User: The target is a putative transcriptional regulator from Listeriaceae, and the binder is a 66-residue minibinder.

Target sequence: MQKRKIDFSCGADVTSSVIGGKWKLQILFRLMDKTIRFNEFRRLIPEITQRMLTLQLRELEEDGIVHREIYHQIPPKVEYSLTDLGESLIPLVRAMCDWGDINKNTIINNRTITKHTKEPSQL
Starting design: MKIKFTKKQKRNIVEFFAYRWDRLEERRKRAEARGDEGRARRVRRLLRALRRIIRAAHAIMYPDEQ

Co-folded model of the target and the binder:
Amino acid sequence: MQKRKIDFSCGADVTSSVIGGKWKLQILFRLMDKTIRFNEFRRLIPEITQRMLTLQLRELEEDGIVHREIYHQIPPKVEYSLTDLGESLIPLVRAMCDWGDINKNTIINNRTITKHTKEPSQL
Amino acid sequence: MKIKFTKKQKRNIVEFFAYRWDRLEERRKRAEARGDEGRARRVRRLLRALRRIIRAAHAIMYPDEQ
Repeated sequence: MQKRKIDFSCGADVTSSVIGGKWKLQILFRLMDKTIRFNEFRRLIPEITQRMLTLQLRELEEDGIVHREIYHQIPPKVEYSLTDLGESLIPLVRAMCDWGDINKNTIINNRTITKHTKEPSQL
Repeated sequence: MKIKFTKKQKRNIVEFFAYRWDRLEERRKRAEARGDEGRARRVRRLLRALRRIIRAAHAIMYPDEQ
């Protein structure tokens, strides 16, 4: 299953490929200065399925962003943390979160107005 | 017949067991916090059974560690 893109047009295309989608920003946000076990992600992001979380973490690991540490003990322990490359993304993730926090109500209001007034435009 | 696992397969199996263990442990902790000793006892039995399964799987995956 090695069908992931390697033909990038620009730097924005690379970044979008690495952190894009519904879940990866939230996963990266939770890993800021932390080491996290799988179930903690499920608790912190309750809408994500186990299957989707597994896929997202594997892709972040493949991209060199997330490190998966497996402790071969009984019972076993698995922890996730950021690599050095993953840490370099944190200023971007923080800026995106800050923008979202500042503009949350504006975005909600615009979508609420659009939902109630979304009639075909005669332009 | 000798069962062989790749390094990737072994890691995936261990991750699966860690996930299942953590989930049961969370249930045990919640039951104990509520004072539900009946449920806590039942979950502790499930944890013991899971540990035995994990030990057996470990012996299969890492036969030279015995």

Every structure and every effect on binding we discuss is computed by a model, not measured in a lab. The first design makes three edits to the starting design: Y19M and E26L in the first helix, and Y62T in the loop near the C-terminus. Would the binder bind better or worse?

Reply: Worse, according to the prediction, so the starting design remains the running best. There, binder Tyr19 lies against target Phe38, Asn39 and Gln50 and hydrogen-bonds to Arg42 and Gln50. Binder Glu26 only grazes Asn39, and binder Tyr62 hydrogen-bonds to target His72. None of the three replacements is placed with confidence, so no new contacts can be read. Met19 has neither the aromatic ring nor the hydroxyl of Tyr, which may be part of the problem, but the three edits came together and the blame can't be divided.

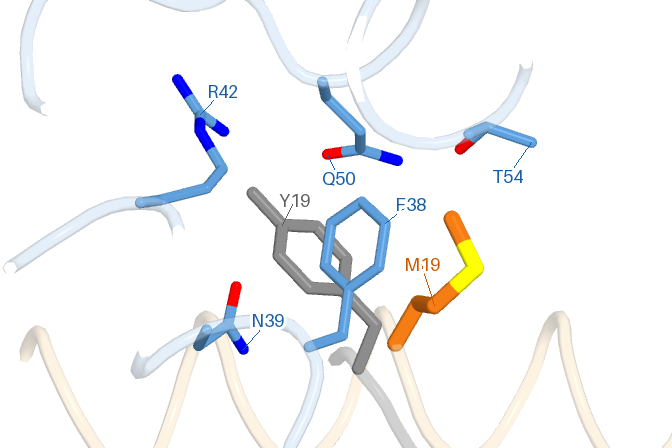
Close-up of Y19M, with the old side chain in gray, the new one in orange and target residues in blue, among them Phe38, Asn39, Arg42 and Gln50. Only one of the repeated predictions is pictured each time, with dashes for its possible hydrogen bonds; the text goes by what most predictions agree on, which may be fewer bonds.

User: Now E26D alone, on the starting design. It keeps the negative charge but shortens the side chain. I'm worried it might wreck binding. Should I be?

Reply: No, the prediction leaves binding about where it was. The edit isn't carried forward. Glu26 had only a marginal contact with target Asn39, while Asp26 forms a salt bridge with target Arg43. Opposite charges make that a sensible pairing, yet it brings no predicted gain here, and the contacts don't say why.

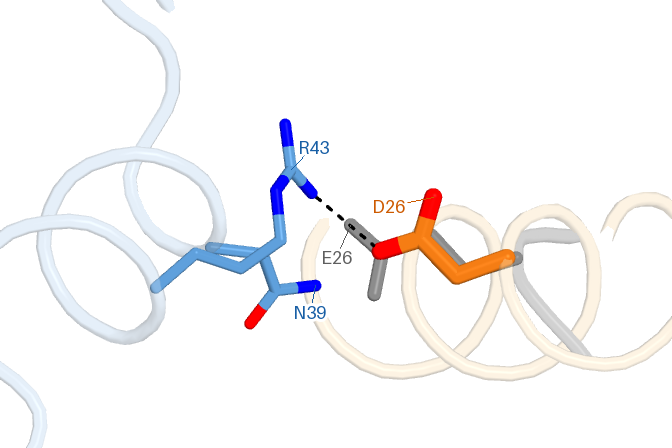
Close-up of E26D near target Asn39 and Arg43.

User: Next is R20L, also in the first helix, which swaps a long positive side chain for a greasy one. Tell me whether it affects how the binder binds the target.

Reply: It doesn't appear to: predicted binding is about the same, and the starting design stays the running best. Binder Arg20 has no steady contact with the target, and neither does Leu20. With nothing to lose or gain at the interface, a flat result is what one would expect.

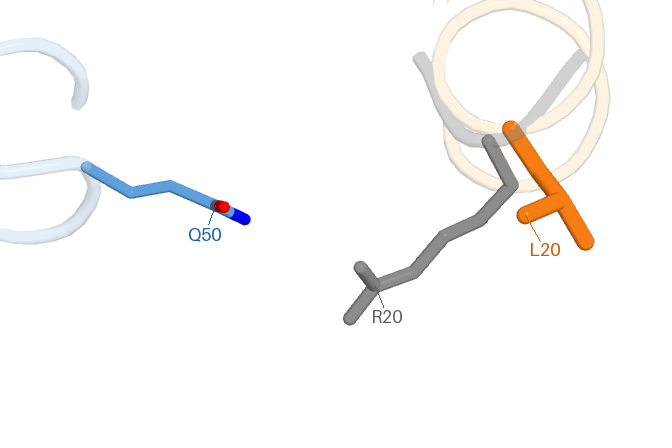
Close-up of R20L, with target Gln50 drawn.

User: Back to position 26, this time with E26T. The acid becomes a small, uncharged side chain. Does that reduce binding to the target?

Reply: Yes, it is predicted to reduce it, so the edit is dropped. Glu26 made only a slight contact with target Asn39, and Thr26 isn't placed confidently at all. Asp held binding level at this position and Thr doesn't, so a negative charge near target Arg43 may matter more than the sparse contacts of Glu26 suggest.

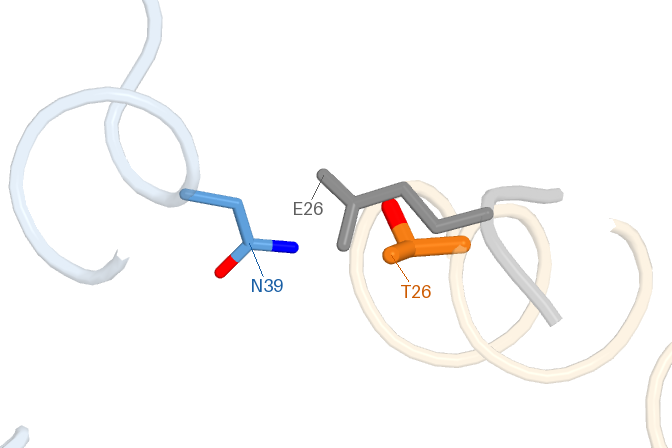
Close-up of E26T beside target Asn39.

User: Let's move to the second helix. R51Y puts an aromatic ring where Arg51 sits, near target Ile74 and Pro75. Determine whether binding rises.

Reply: No, it is predicted to stay flat, and the running best is unchanged. Arg51 only brushes Ile74 and Pro75, whereas Tyr51 rests firmly against both. An aromatic ring suits a hydrophobic patch like this, but the fuller contact earns no predicted improvement, and the contacts don't explain why.

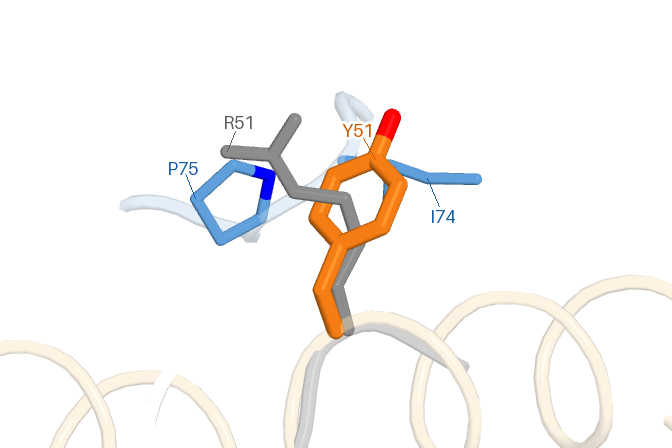
Close-up of R51Y against target Ile74 and Pro75.

User: F17Y is a very small change in the first helix: the ring stays and gains a hydroxyl. How would you classify its effect on binding: increased, decreased or unchanged?

Reply: Decreased, by the prediction, so Phe17 stays. Phe17 sits against target Pro76, and Tyr17 has no reliable position from which to read a replacement contact. The added hydroxyl is polar, and it may be poorly suited to a spot where a purely hydrophobic ring was resting on proline.

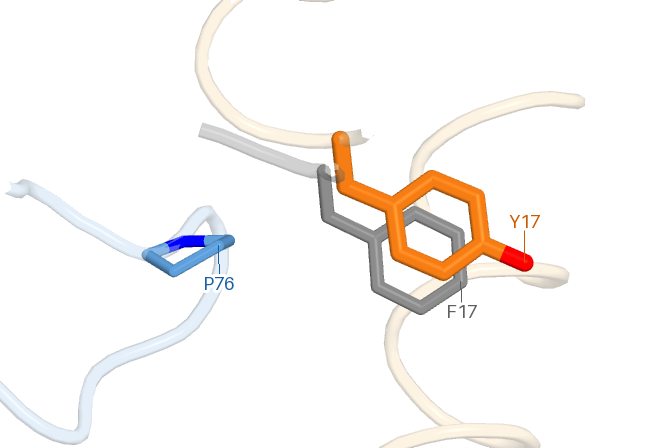
Close-up of F17Y near target Pro76.

User: In the second helix, R55N replaces a long charged side chain with a short polar one. Would the binder bind better or worse?

Reply: Worse, the model predicts, and the edit is not kept. Arg55 lies along target Ile74, while Asn55 isn't confidently placed. A likely reason is reach: the long carbon chain of Arg can cover Ile74 in a way that the shorter, more polar Asn cannot.

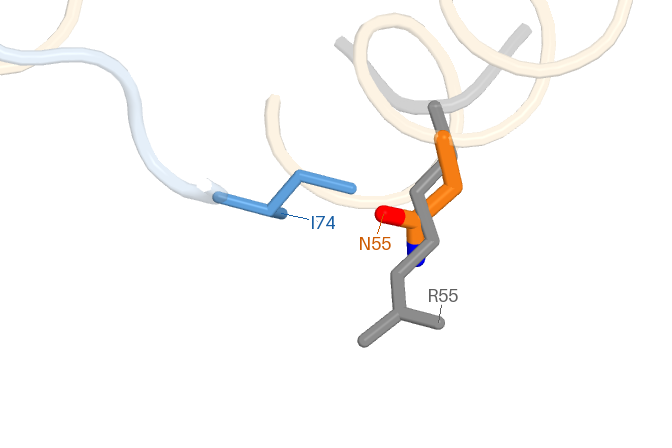
Close-up of R55N near target Ile74.

User: The next design again has three edits to the starting design: A18G and R20K in the first helix, and Y62R in the C-terminal loop. I'm worried they might wreck binding. Should I be?

Reply: Yes, binding is predicted to worsen by a large margin, and the starting design stays in front. Ala18 touches target Pro76, Lys77 and Val78, Arg20 has no steady contact, and Tyr62 hydrogen-bonds to target His72. None of the new side chains is positioned with confidence. Gly18 has no side chain to fill the space that Ala18 occupied, and glycine also tends to loosen helices, so it may contribute. Still, the design doesn't separate its effect from that of Y62R or R20K.

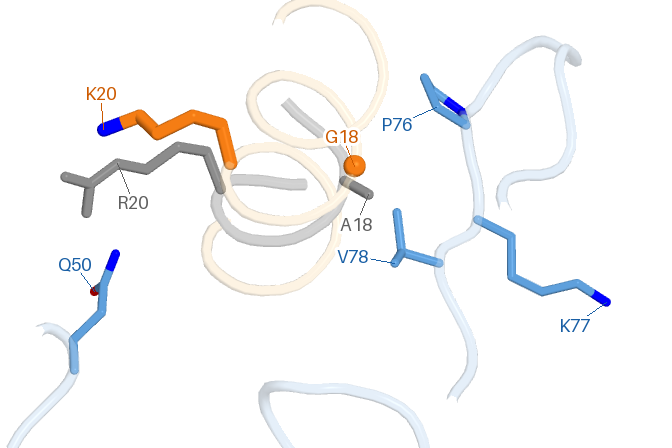
Close-up of A18G and R20K, with target Gln50, Pro76, Lys77 and Val78.

User: W21L trades the largest side chain in the first helix for a medium-sized one, again on the starting design. Tell me whether it affects how the binder binds the target.

Reply: It doesn't appear to; predicted binding is similar, and the edit isn't carried forward. Trp21 covers target Pro75, and Leu21 makes only light contact with Pro75 and Pro76. Other contacts shift as well. Binder His58 now hydrogen-bonds to the backbone of target His72 and lies against it, as does binder Tyr62. Meanwhile, Val14 and Phe17 lose Pro76, and Ala18 loses Val78. These gains and losses may roughly cancel.

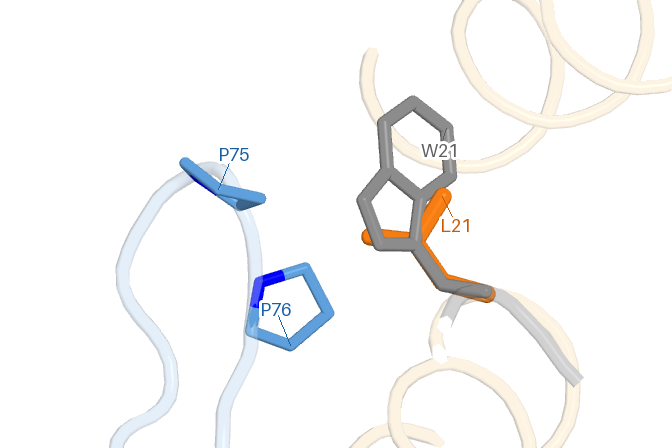
Close-up of W21L near target Pro75 and Pro76.

User: Here is another triple in the first helix: E15K, A18E and R20V. Does it reduce binding to the target?

Reply: Yes, and the predicted drop is large, so the running best stands. Glu15 has a salt bridge with target Arg68, a hydrogen bond to Tyr80 and contact with Val78. Ala18 is the small residue against Pro76, Lys77 and Val78, and Arg20 touches nothing steadily. The model gives no dependable placement for any of the replacements. E15K would set a positive charge near the positive Arg68, a plausible source of trouble, but A18E also changes both size and charge, so the cause can't be pinned to one edit.

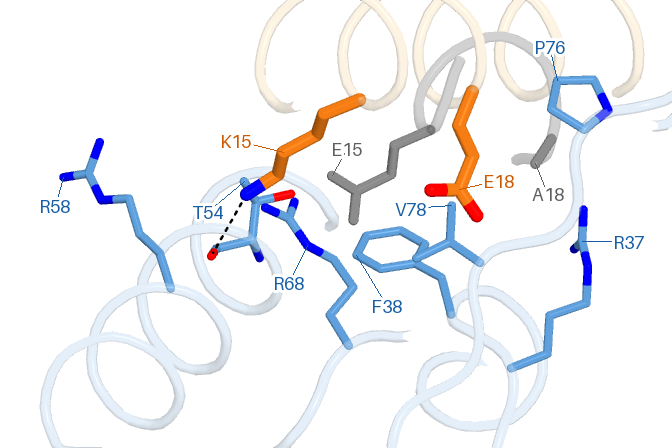
Close-up of E15K and A18E, with target residues including Arg68, Pro76 and Val78.

User: R23D reverses a charge in the first helix, where Arg23 sits close to target Arg42. Determine whether binding rises.

Reply: No, it is predicted to stay flat, and Arg23 remains for now. The edit removes a pairing of like charges, but Asp23 finds only a faint contact with target Asn39. Elsewhere, binder Arg11 gains contact with Arg68 and Ile54 with Pro75, while Glu15 loses Val78. Easing the repulsion between two Args is reasonable chemistry, but it doesn't show up as a gain on its own.

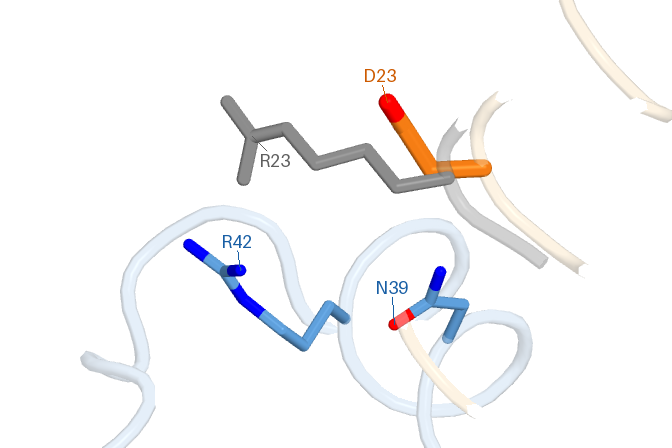
Close-up of R23D near target Asn39 and Arg42.

User: H58Y is a single edit in the second helix, where His58 rests on target Ile74. How would you classify its effect on binding: increased, decreased or unchanged?

Reply: Increased, with a large predicted gain. This design becomes the running best, so Tyr58 is carried forward. The side chain now reaches target His72, Gln73 and Ile74, and hydrogen-bonds to the backbone of Gln73. Nearby, Trp21 gains Pro76, Tyr62 lies against His72, and Glu65 hydrogen-bonds to His72, while Val14 loses Pro76. As this is the only edit, the gain belongs to it. Tyr's larger aromatic ring and its hydroxyl probably let it serve both the hydrophobic and the polar parts of this loop.

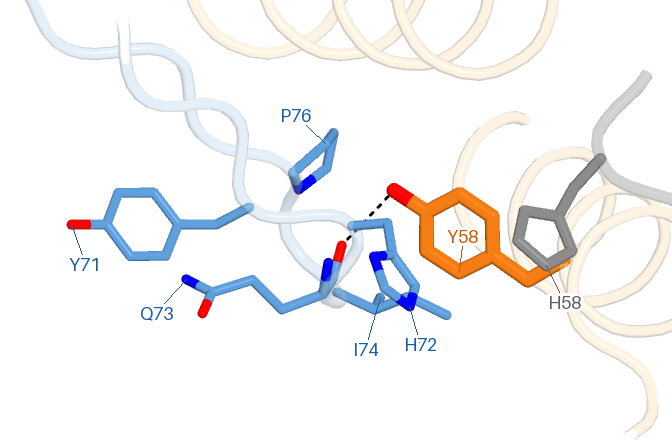
Close-up of H58Y at the target loop, including His72, Gln73 and Ile74.

User: On top of H58Y, the next design adds E15A, R23D and E26D, all in the first helix. Would the binder bind better or worse?

Reply: Better, by the prediction, so all three edits join H58Y in the new running best. The contacts point both ways. Glu15 had a salt bridge with target Arg68 and touched Ile70 and Val78, while Ala15 only skims those residues. Position 23 goes from a slight contact with Asn39 to another slight one. Asp26 hydrogen-bonds to Asn39 and forms a salt bridge with Arg43. That new pairing may help offset the lost one, but R23D and E26D were each flat alone on the starting design, and E15A hasn't been isolated, so none can claim the credit.

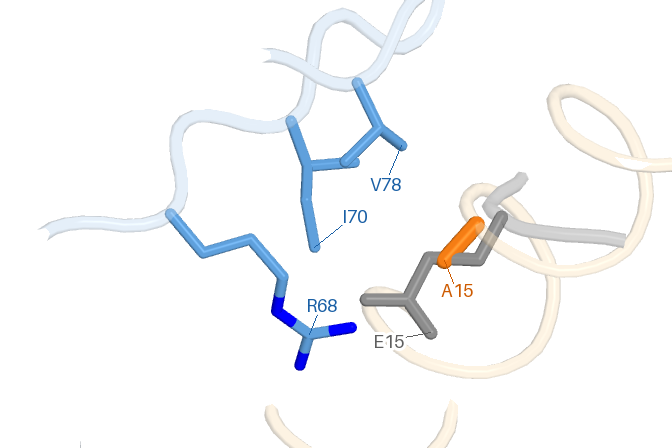
Close-up of E15A near target Arg68, Ile70 and Val78.

User: R30E is next, at the far end of the first helix. It flips a positive charge to a negative one, away from any target contact. I'm worried it might wreck binding. Should I be?

Reply: No, it is predicted to enhance it, and Glu30 is carried forward in the new running best. Neither Arg30 nor Glu30 steadily touches the target, so the gain isn't a direct contact. Binder Tyr19 does pick up a hydrogen bond to target Arg68, and Asp23 one to Asn39. The target has several Args at this interface, so a less positive binder may be better tolerated, though the contacts can't confirm that.

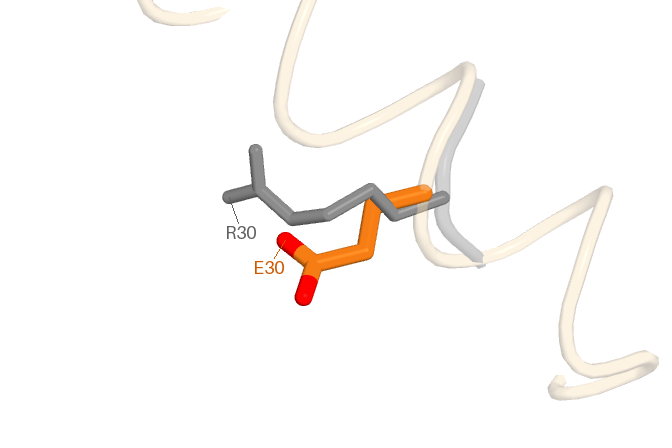
Close-up of R30E, with no target residue near enough to be drawn.

User: From that running best, consider Y19A and D22Q in the first helix with R51A in the second. Tell me whether they affect how the binder binds the target.

Reply: They seem to: binding is predicted to weaken greatly, and the edits are dropped. In the running best, Tyr19 sits against target Phe38 and Val78 and hydrogen-bonds to Arg68 and Tyr80. Asp22 has a salt bridge with Arg37, and Arg51 covers Ile74. After the edits, Ala19 has only a weak contact with Asn39, Gln22 rests on Asn39 without the salt bridge, and Ala51 hardly reaches Ile74. Asn12 gains a hydrogen bond to Arg68 and Trp21 gains Ile74, but Asp26 loses its bond to Asn39. Losing the bulk and hydroxyl of Tyr19 probably hurts, though the share of each edit is unknown.

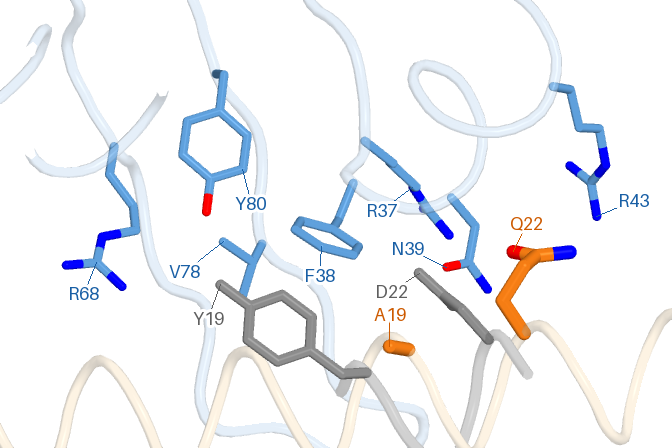
Close-up of Y19A and D22Q, with target residues including Arg37, Phe38, Asn39, Arg68 and Tyr80.

User: Now A15L and Y19W in the first helix, with Y62M in the loop, on the same running best. Does this reduce binding to the target?

Reply: Yes, by a large predicted margin, so the running best holds. Leu15 makes fuller contact with target Arg68 and Val78 than Ala15 did, and Met62 still lies against His72. Trp19 covers Phe38 and Gln50 but loses Val78 and the hydrogen bonds to Arg68 and Tyr80. Elsewhere, Asp22 gains Asn39 and Arg51 hydrogen-bonds to the backbone of Ile74, while Trp21 loses Pro76 and Asp26 loses its bond to Asn39. More hydrophobic contact evidently isn't enough here. The lost hydrogen bonds of Tyr19 are a plausible reason, but the three edits aren't separated.

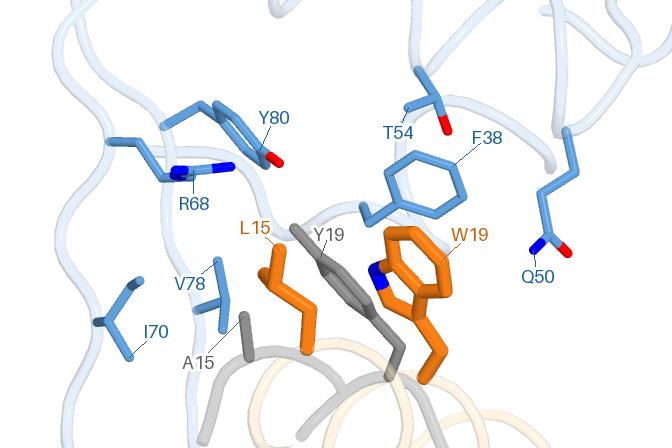
Close-up of A15L and Y19W, with target residues including Phe38, Gln50, Arg68, Val78 and Tyr80.

User: Which design ends up best, and what does this target want from a binder?

Reply: The best is the design with H58Y, E15A, R23D, E26D and R30E, predicted to bind far better than the start.

Final design: MKIKFTKKQKRNIVAFFAYRWDDLEDRRKEAEARGDEGRARRVRRLLRALRRIIRAAYAIMYPDEQ

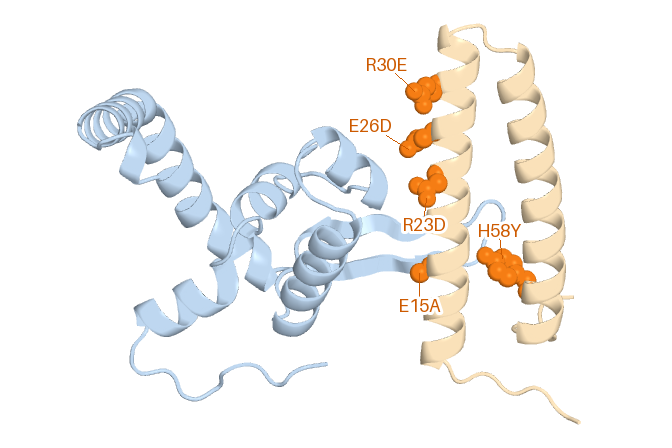
The whole final complex, with the target in pale blue, the binder in pale orange and the side chains that differ from the start as orange spheres.

The predictions favor a binder that covers the target's loop from His72 to Pro76 and meets its Args with acids. The clearest lesson is at position 58, where Tyr suits the loop much better than His because it combines an aromatic ring with hydrogen bonding. Nearby, position 55 favors a long side chain such as Arg over Asn, and position 17 favors Phe, without a hydroxyl, against Pro76. Positions 21 and 51 look more forgiving, since W21L and R51Y were each flat.

In the first helix, Tyr19 appears to be an anchor, pairing an aromatic ring with hydrogen bonds. Designs with Met, Ala or Trp there all fell, though always alongside other edits. Position 18 seems to want a small residue that still has a side chain, as designs with Gly or Glu did much worse, again in combinations.

Acids suit the side facing target Arg37, Asn39 and Arg43. Position 26 tolerates Glu or Asp but not Thr, Asp22 pairs with Arg37, and Asp23 is acceptable. Glu30 helps without touching the target. At position 15, Ala belongs to the best design, while Lys and Leu appeared in designs that fell sharply, so its own effect remains open. The same is true of position 62, where Tyr was only ever replaced along with other residues.

What to avoid, on these predictions, is extra positive charge near the target's Args, polar groups pressed against Pro76, and trading Tyr19's hydrogen bonds for sheer bulk.